The binder, a nanobody, covers a patch of a DUF7683 domain-containing protein from Flavobacterium where greasy, aromatic side chains lie between charged ones.

Target sequence: MPYKRNNIVKIVTYIQESEYSNDLINREINCSHIPITILRTIFNNVGDDYEMFLPYEINLEKSITLNSFMNPPIMFDFSKYEYALQRYGDYEAI

Starting binder: QVQLVESGGGLVQAGGSLRLSCAASGSIFNILSIGWYRQAPGKQRELVAAILFDGNPIYADSVKGRFTISRDNAKNTVYLQMNSLKPGDTAVYYCNLNIKRDGGAYRYWGQGTQVTVSS

A model of the two together, with the target as the first chain:
Amino acid sequence: MPYKRNNIVKIVTYIQESEYSNDLINREINCSHIPITILRTIFNNVGDDYEMFLPYEINLEKSITLNSFMNPPIMFDFSKYEYALQRYGDYEAI
Amino acid sequence: QVQLVESGGGLVQAGGSLRLSCAASGSIFNILSIGWYRQAPGKQRELVAAILFDGNPIYADSVKGRFTISRDNAKNTVYLQMNSLKPGDTAVYYCNLNIKRDGGAYRYWGQGTQVTVSS
């Protein structure tokens, strides 16, 4: 069943953990409970991307702030992985 | 796998124009965003322009009114028309594609194309 953009059921937010050398996604951590207004404050460089649909890099400083909203806290390992905030549509499939 | 190939860079005098192309090869479905970033020596890579998954283009403040992003979905190609170029636009320009697959959003980068604007 093909998916189309205008069939978006909801917008979800993930922290994506990826390997540096091959860009393989190791895991995604759901953080959709964090309001977009808070996310725009944390990533204060979003410009006209008001819905934050571009990927945003998570550095150490941002990881600490994001963890204050996480239960349980995320175990970040910047020696092995890079992290990005990604928001996208979750589509209904038939 | 997806591959991105940029073209259209070069040397141009201030006030001139260039048109960059980025051709995507492979299975391209569920595009979350596609666009252009640039990096000058000693600086961090910065967004130039992107088309978001709702179809809306966005631009960095420094290029608004001078650059135009467009997409040809049939060719899986995105373009950046750069007008009124300034020396400060000198950078390597990278194409970036984000797509949604099972397991998350996958990000692809091109090799980059050099743009040099002489005064």

At the start, the binder's CDR2 loop rests on the target's Ile8, Phe53 and Leu54, between positive Arg5 and negative Asp48 and Asp49. CDR1 and CDR3 meet the target's Tyr88, and CDR3 also reaches its Pro55. Numbering is sequential along each chain and follows no antibody scheme.

All structures and binding changes here are computed, with nothing measured in the lab. Each mutant edits the binder and is compared with the parent, the best design so far.

## Mutant 1: D54W

Is D54W, in CDR2, predicted to improve binding?

Result: No, predicted binding falls. The parent's Asp54 makes a salt bridge and a backbone hydrogen bond with the target's Arg5. Tryptophan is bulky and uncharged, so losing the bridge may matter in this parent, but the mutant has no reliable pose to inspect. The edit is dropped.

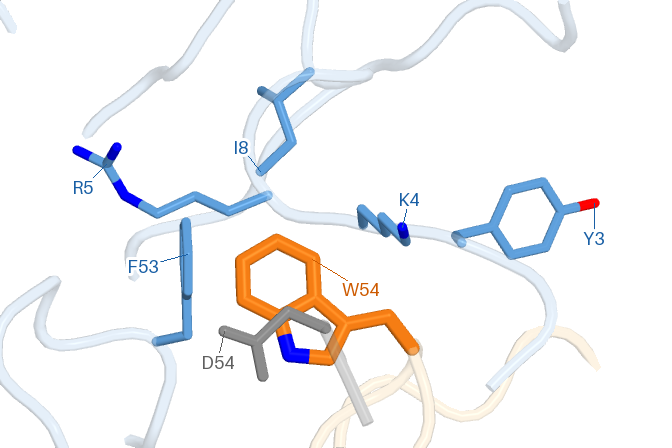
D54W near the target's Tyr3, Arg5, Ile8 and Phe53, with the old side chain gray, the new one orange and target residues blue. These views use one predicted model apiece and draw its polar contacts as dashes; only those that persist from model to model count as bonds in the text.

## Mutant 2: A50V, F53L, D54E, R107H

Are A50V, F53L and D54E in CDR2, with R107H in CDR3, expected to harm binding?

Result: Yes, severely, by prediction. In the parent, Ala50 grazes the target's Leu54, the binder's Phe53 packs against the target's Ile8 and Phe53, Asp54 pairs with Arg5, and Arg107 rests on Pro55. The mutant cannot be placed with confidence, even though glutamate keeps the negative charge. No single edit can be blamed, and none is kept.

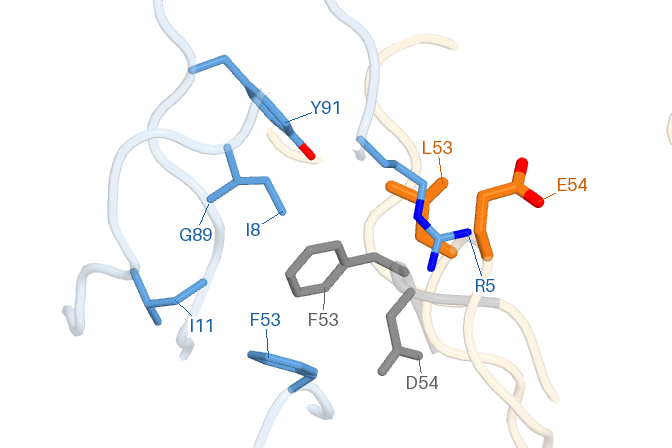
F53L and D54E, laid onto the parent's pose, near the target's Arg5, Ile8 and Phe53.

## Mutant 3: R107Y

Is the CDR3 mutant R107Y predicted to bind better, worse or the same?

Result: Worse, in the prediction. Like the arginine, Tyr107 lies against the target's Pro55. It adds packing on Ala84 and a hydrogen bond to Gln86, which the binder's Asn98 now also bonds to. These gains do not explain the decline, though arginine's charge or flexibility may suit the site better. Arg107 stays.

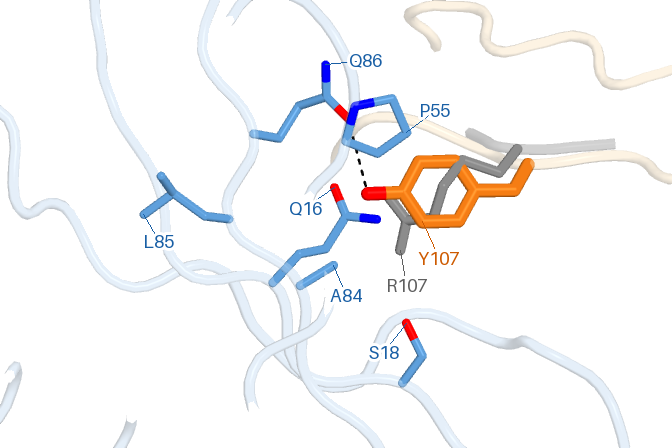
R107Y beside the target's Pro55, Ala84 and Gln86.

## Mutant 4: Y106S

Is the binder expected to be weaker after Y106S, in CDR3?

Result: No, predicted binding is about the same. Tyrosine and serine both only brush the target's Ile25, suggesting that the ring contributes little in this pose. The binder's Phe53 also leaves the target's Ile8, at no evident cost. The parent is unchanged.

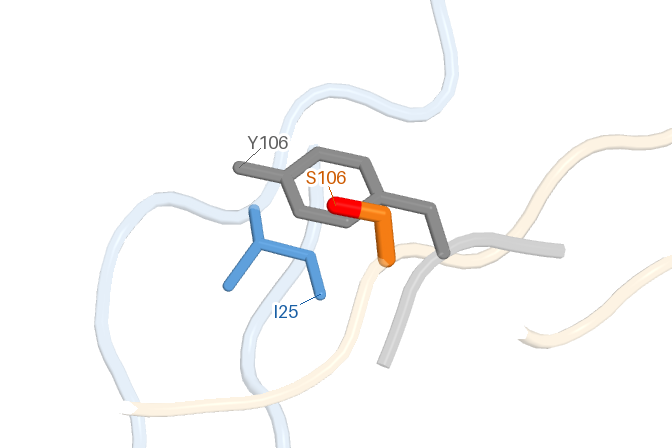
Y106S near the target's Ile25.

## Mutant 5: A105V

Could A105V, in CDR3, weaken the interaction?

Result: Yes, it is predicted to. Ala105 rests on the target's Tyr88. Valine keeps that contact, adds packing on Gln86 and makes a backbone hydrogen bond to Gln16. Elsewhere, the binder's Ala50 settles onto the target's Leu54 while its Leu52 leaves the target's Phe53. The branched side chain may nudge the binder into a poorer fit, and it is not kept.

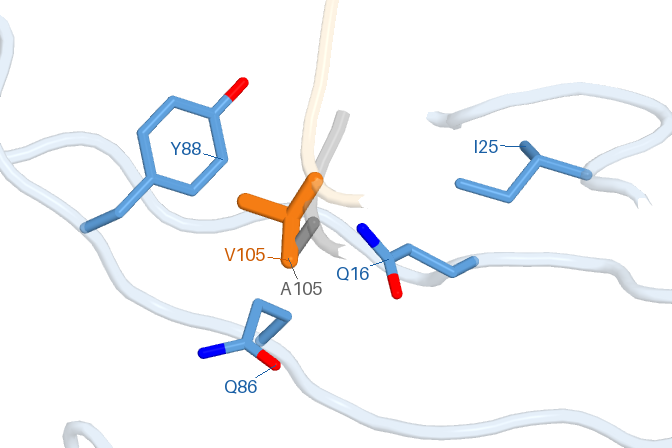
A105V among the target's Gln16, Gln86 and Tyr88.

## Mutant 6: K100L

Were the binder to carry K100L in CDR3, how would it fare?

Result: Its predicted binding is on par with the parent's. Leucine packs on the target's Tyr88, as lysine does, and reaches Tyr3, which the binder's Asn30 and Leu32 now also touch. The binder's Leu52 loses the target's Phe53, so gains and losses may cancel. Lys100 stays.

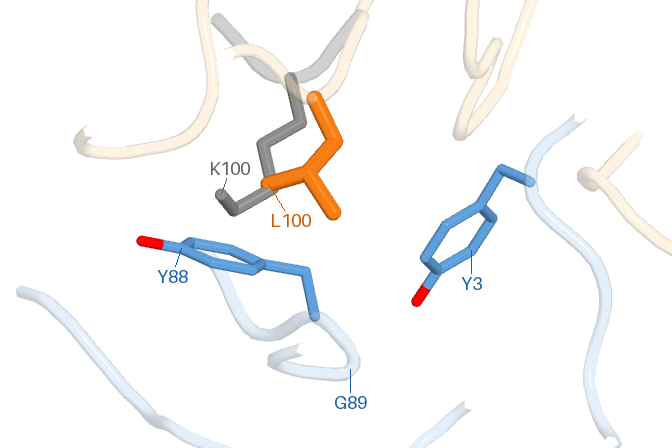
K100L near the target's Tyr3 and Tyr88.

## Mutant 7: P57L

Does P57L, in CDR2, make the modelled binding stronger?

Result: Yes, predicted binding rises. Neither proline nor leucine touches the target steadily, so the effect is probably indirect: removing proline's rigid ring may let the loop settle. The binder's Leu52 gains the target's Asp49, and its Asp54 gains the target's Phe53. The binder's Asp61 also ends its like-charge encounter with the target's Asp48. This mutant becomes the parent.

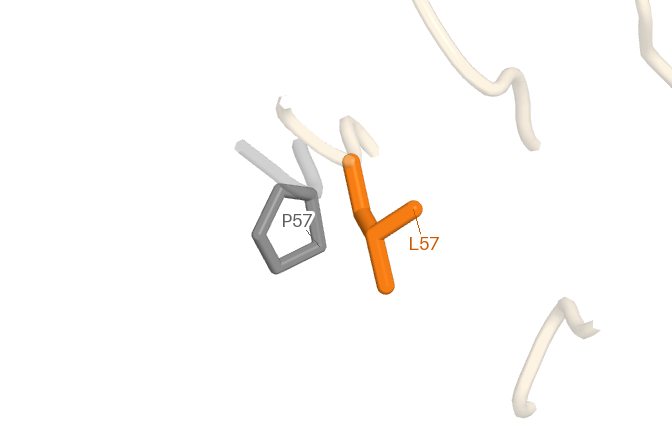
P57L, with no target residue close enough to draw.

## Mutant 8: D54W

With Leu57 in place, is D54W expected to harm binding?

Result: Yes, the prediction is weaker. In this parent, Asp54 simply packs on the target's Phe53. Tryptophan does so too and reaches Ile8, but the binder's Leu52 loses the target's Asp49 and the binder's Phe53 loses Gly89. In this setting, the large ring may gain its place at its neighbours' expense. The edit is dropped.

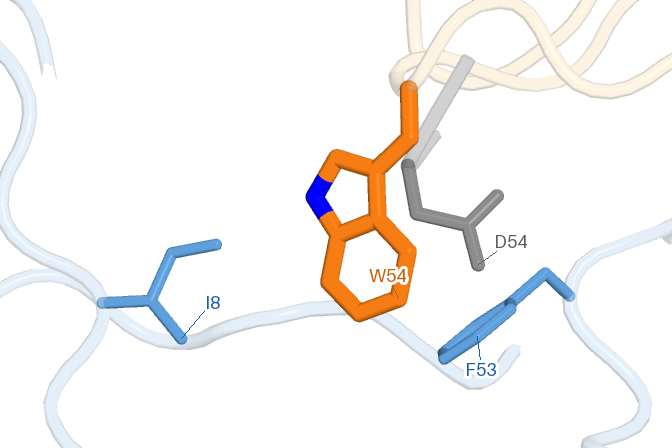
D54W beside the target's Ile8 and Phe53.

## Mutant 9: Y108K

Is the CDR3 mutant Y108K predicted to be better, worse or the same?

Result: Better, by prediction. Tyr108 lies against the target's Asp23. Lysine keeps that packing and adds a salt bridge, and the complementary charge is the likely source of the gain. The parent now carries P57L and Y108K.

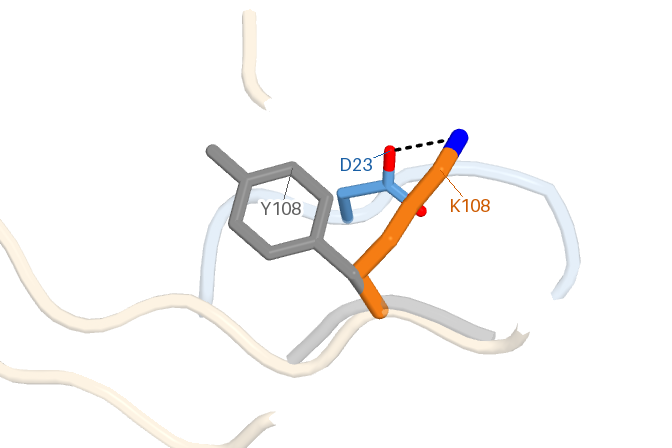
Y108K beside the target's Asp23.

## Mutant 10: L32V, I58T, K100S, Y106L

Is the binder expected to be weaker with L32V in CDR1, I58T in CDR2, and K100S and Y106L in CDR3?

Result: Yes, predicted binding is far weaker. Each side chain shrinks, and the pose shifts. Val32 keeps the target's Tyr88 but loses Gln86, and Thr58 only skims Asp48, where isoleucine packs. Ser100 lacks lysine's salt bridge to Glu28 and hydrogen bond to Tyr88, while Leu106 keeps Leu24 but loses Asp23. The binder's Ala105 also loses its backbone pairing with the target's Ile25. The blame cannot be divided, and all four edits are dropped.

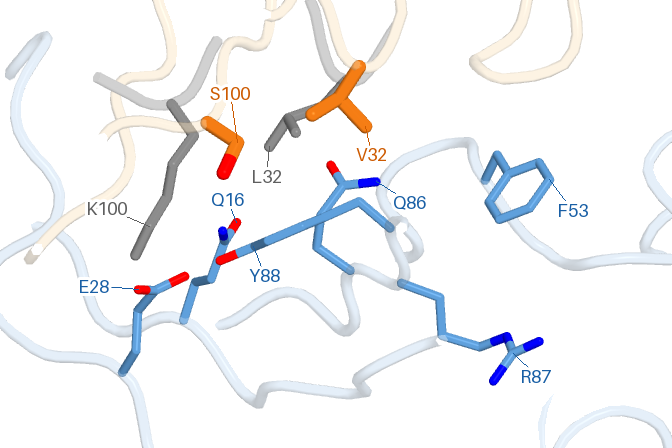
L32V and K100S near the target's Glu28, Gln86 and Tyr88.

## Mutant 11: N98I

Could N98I, in CDR3, weaken the interaction?

Result: Yes, it is predicted to weaken it greatly. Asn98 packs on the target's Pro55. Isoleucine adds Gln86, but the pose shifts: the binder's Leu32 loses Gln86, and its Lys100 loses the bonds to Glu28 and Tyr88. New contacts elsewhere seem not to compensate. A branched, greasy residue may fit poorly beside polar Gln86, and Asn98 stays.

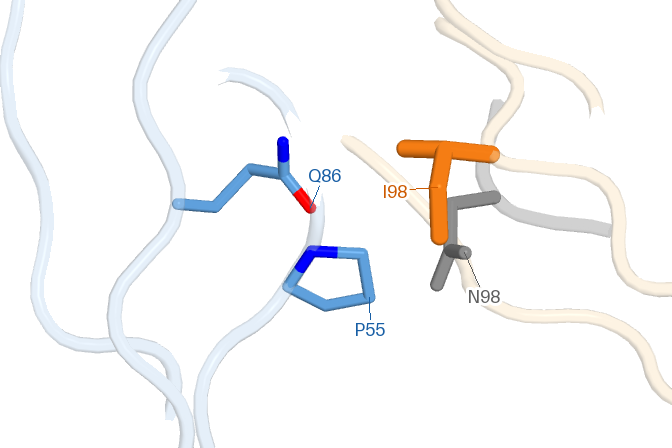
N98I beside the target's Pro55 and Gln86.

## Mutant 12: F29S, L32K, D54W, G104R

How would the binder fare with F29S and L32K in CDR1, D54W in CDR2 and G104R in CDR3?

Result: It is predicted to bind better than the parent. Position 29 has no lasting contact before or after, and Lys32 keeps the target's Tyr88 while giving up Gln86. Trp54 spreads over the target's Tyr3, Ile8, Phe53 and Tyr91, where aspartate meets only Phe53. Arg104 packs on Leu24, which glycine hardly reaches.

The binder's framework also engages. Its Tyr37 hydrogen-bonds to the backbone of the target's Pro55, its Arg45 forms a salt bridge with Glu82, and its Glu46 bonds to Asn45. Meanwhile, the binder's Phe53 leaves the target's Phe53 and Tyr88.

Tryptophan suits such an aromatic patch, yet D54W alone lowers predicted binding in both earlier parents. Its value may depend on the surrounding edits, and the credit belongs to the set. All four are carried forward.

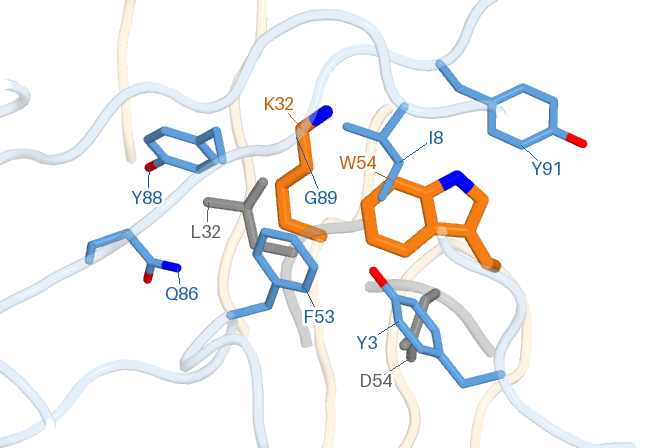
D54W and L32K near the target's Tyr3, Ile8, Phe53, Tyr88 and Tyr91.

## Mutant 13: K108Q

Does K108Q, in CDR3, improve the modelled binding?

Result: No, predicted binding drops sharply. Glutamine still packs on the target's Asp23, but a hydrogen bond replaces the salt bridge. The framework bonds from the binder's Tyr37, Arg45 and Glu46 also vanish. Both tyrosine and glutamine trail lysine here, which suggests that the positive charge matters. Lys108 stays.

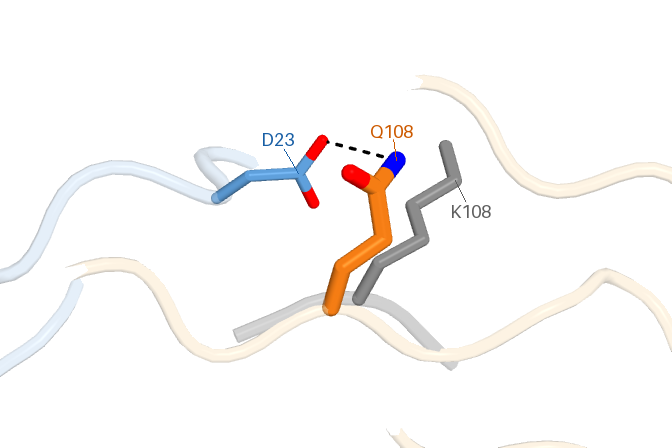
K108Q beside the target's Asp23.

## Mutant 14: I58L, Y59F, R104W, A105L

Are I58L and Y59F in CDR2, with R104W and A105L in CDR3, expected to harm binding?

Result: Yes, the predicted loss is large. In the parent, Ile58 packs on the target's Asp48, Asp49 and Leu54, and Tyr59 makes backbone hydrogen bonds with Asp48. Arg104 rests on Leu24, and Ala105 pairs backbones with Ile25. Added bulk may disturb this close fit, but no dependable pose emerges to show the cause. None of the edits is kept.

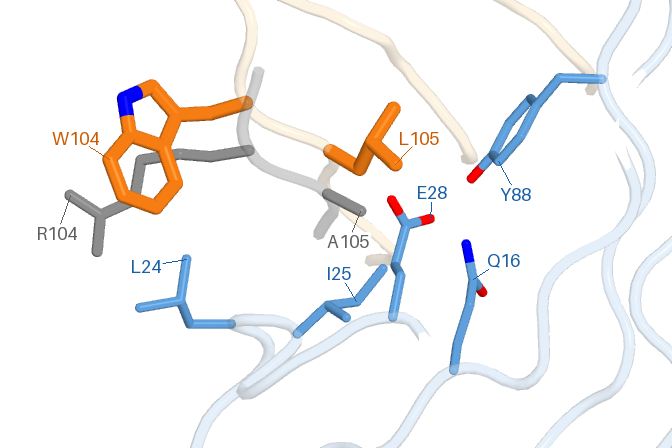
A105L and R104W near the target's Leu24, Ile25 and Tyr88.

## Mutant 15: I58F

Is the CDR2 mutant I58F predicted to be better, worse or the same?

Result: Far worse, by prediction. Phenylalanine keeps isoleucine's contacts with the target's Asp49 and Leu54 but loses Asp48. The binder's Tyr59 loses its backbone pairing with Asp48, its Glu46 loses Asn45, and its Trp54 loses Ile8. The ring is probably too large to sit snugly against this target loop. Ile58 stays.

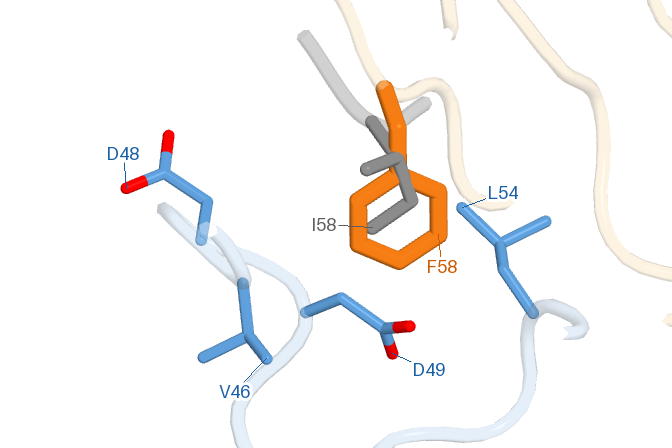
I58F beside the target's Asp48, Asp49 and Leu54.

## Mutant 16: N96M

Is the binder expected to be weaker after N96M, in CDR3?

Result: No, predicted binding hardly moves. Methionine packs on the target's Pro55, which asparagine only grazes. The binder's Asn98 gains a hydrogen bond to the target's Gln86, while its Trp54 loses Ile8. The exchange appears even, and the parent stands.

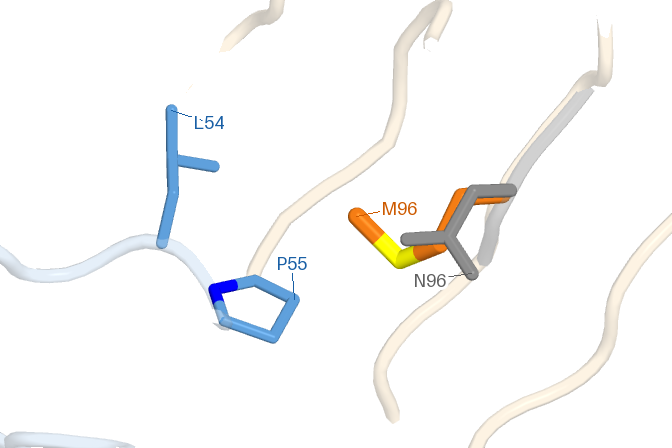
N96M near the target's Leu54 and Pro55.

## Mutant 17: N56K

Could N56K, in CDR2, weaken the interaction?

Result: Probably not, as predicted binding stays similar. Asn56 packs on the target's Tyr3 and hydrogen-bonds to its backbone. Lysine gives that up and merely brushes Asp48, with no salt bridge, and the binder's Trp54 loses Ile8. These lost contacts seem dispensable, but the edit brings no gain and is not kept.

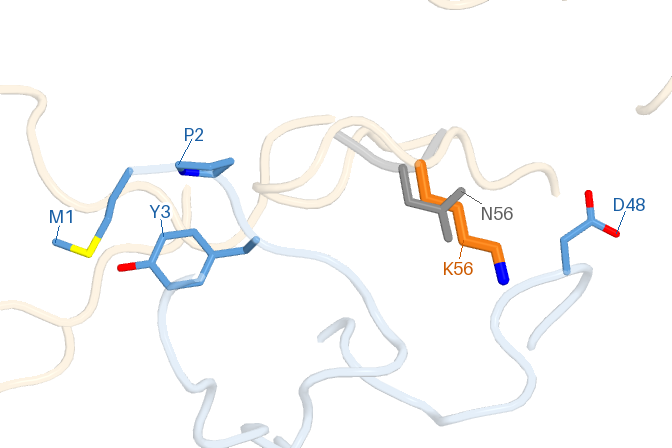
N56K near the target's Tyr3 and Asp48.

## The final design

The best design is mutant 12, which carries F29S, L32K, D54W, P57L, G104R and Y108K. It is predicted to bind far better than the starting binder, with a confidently modelled interface.

Final binder: QVQLVESGGGLVQAGGSLRLSCAASGSISNIKSIGWYRQAPGKQRELVAAILFWGNLIYADSVKGRFTISRDNAKNTVYLQMNSLKPGDTAVYYCNLNIKRDGRAYRKWGQGTQVTVSS

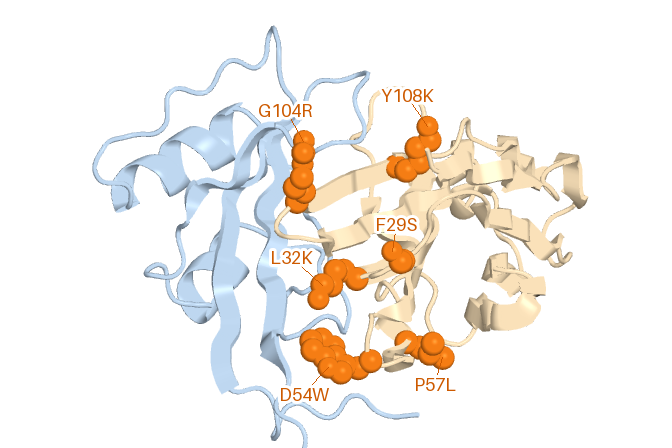
The final complex, with the target pale blue, the binder pale orange and the side chains that differ from the start as orange spheres.

## What this target wants

The predictions favor positive charges facing the target's acidic residues. The clearest case is the binder's Lys108 against Asp23. The final model also pairs the binder's Lys100 with Glu28 and its Arg45 with Glu82, though neither bridge is tested alone.

In CDR2, they favor leucine over proline at 57 and isoleucine over phenylalanine at 58, where the binder lies against the target's Asp48, Asp49 and Leu54. The binder's Trp54 covers the aromatic patch around the target's Phe53, but it is favored only alongside its companion edits.

In CDR3, they favor polar Asn98 on the target's Pro55, small Ala105, which ends up pairing backbones with Ile25, and long Arg107, which finally hydrogen-bonds to Gln16 and Gln86. Binder positions 56 and 96 tolerate the substitutions tried.

The predictions argue against losing the charge at 108, placing an aromatic ring at 58 or 107, and putting branched, greasy residues at 98 or 105. Several such edits add local contacts yet lower predicted binding, so judge each edit by its effect on the whole interface.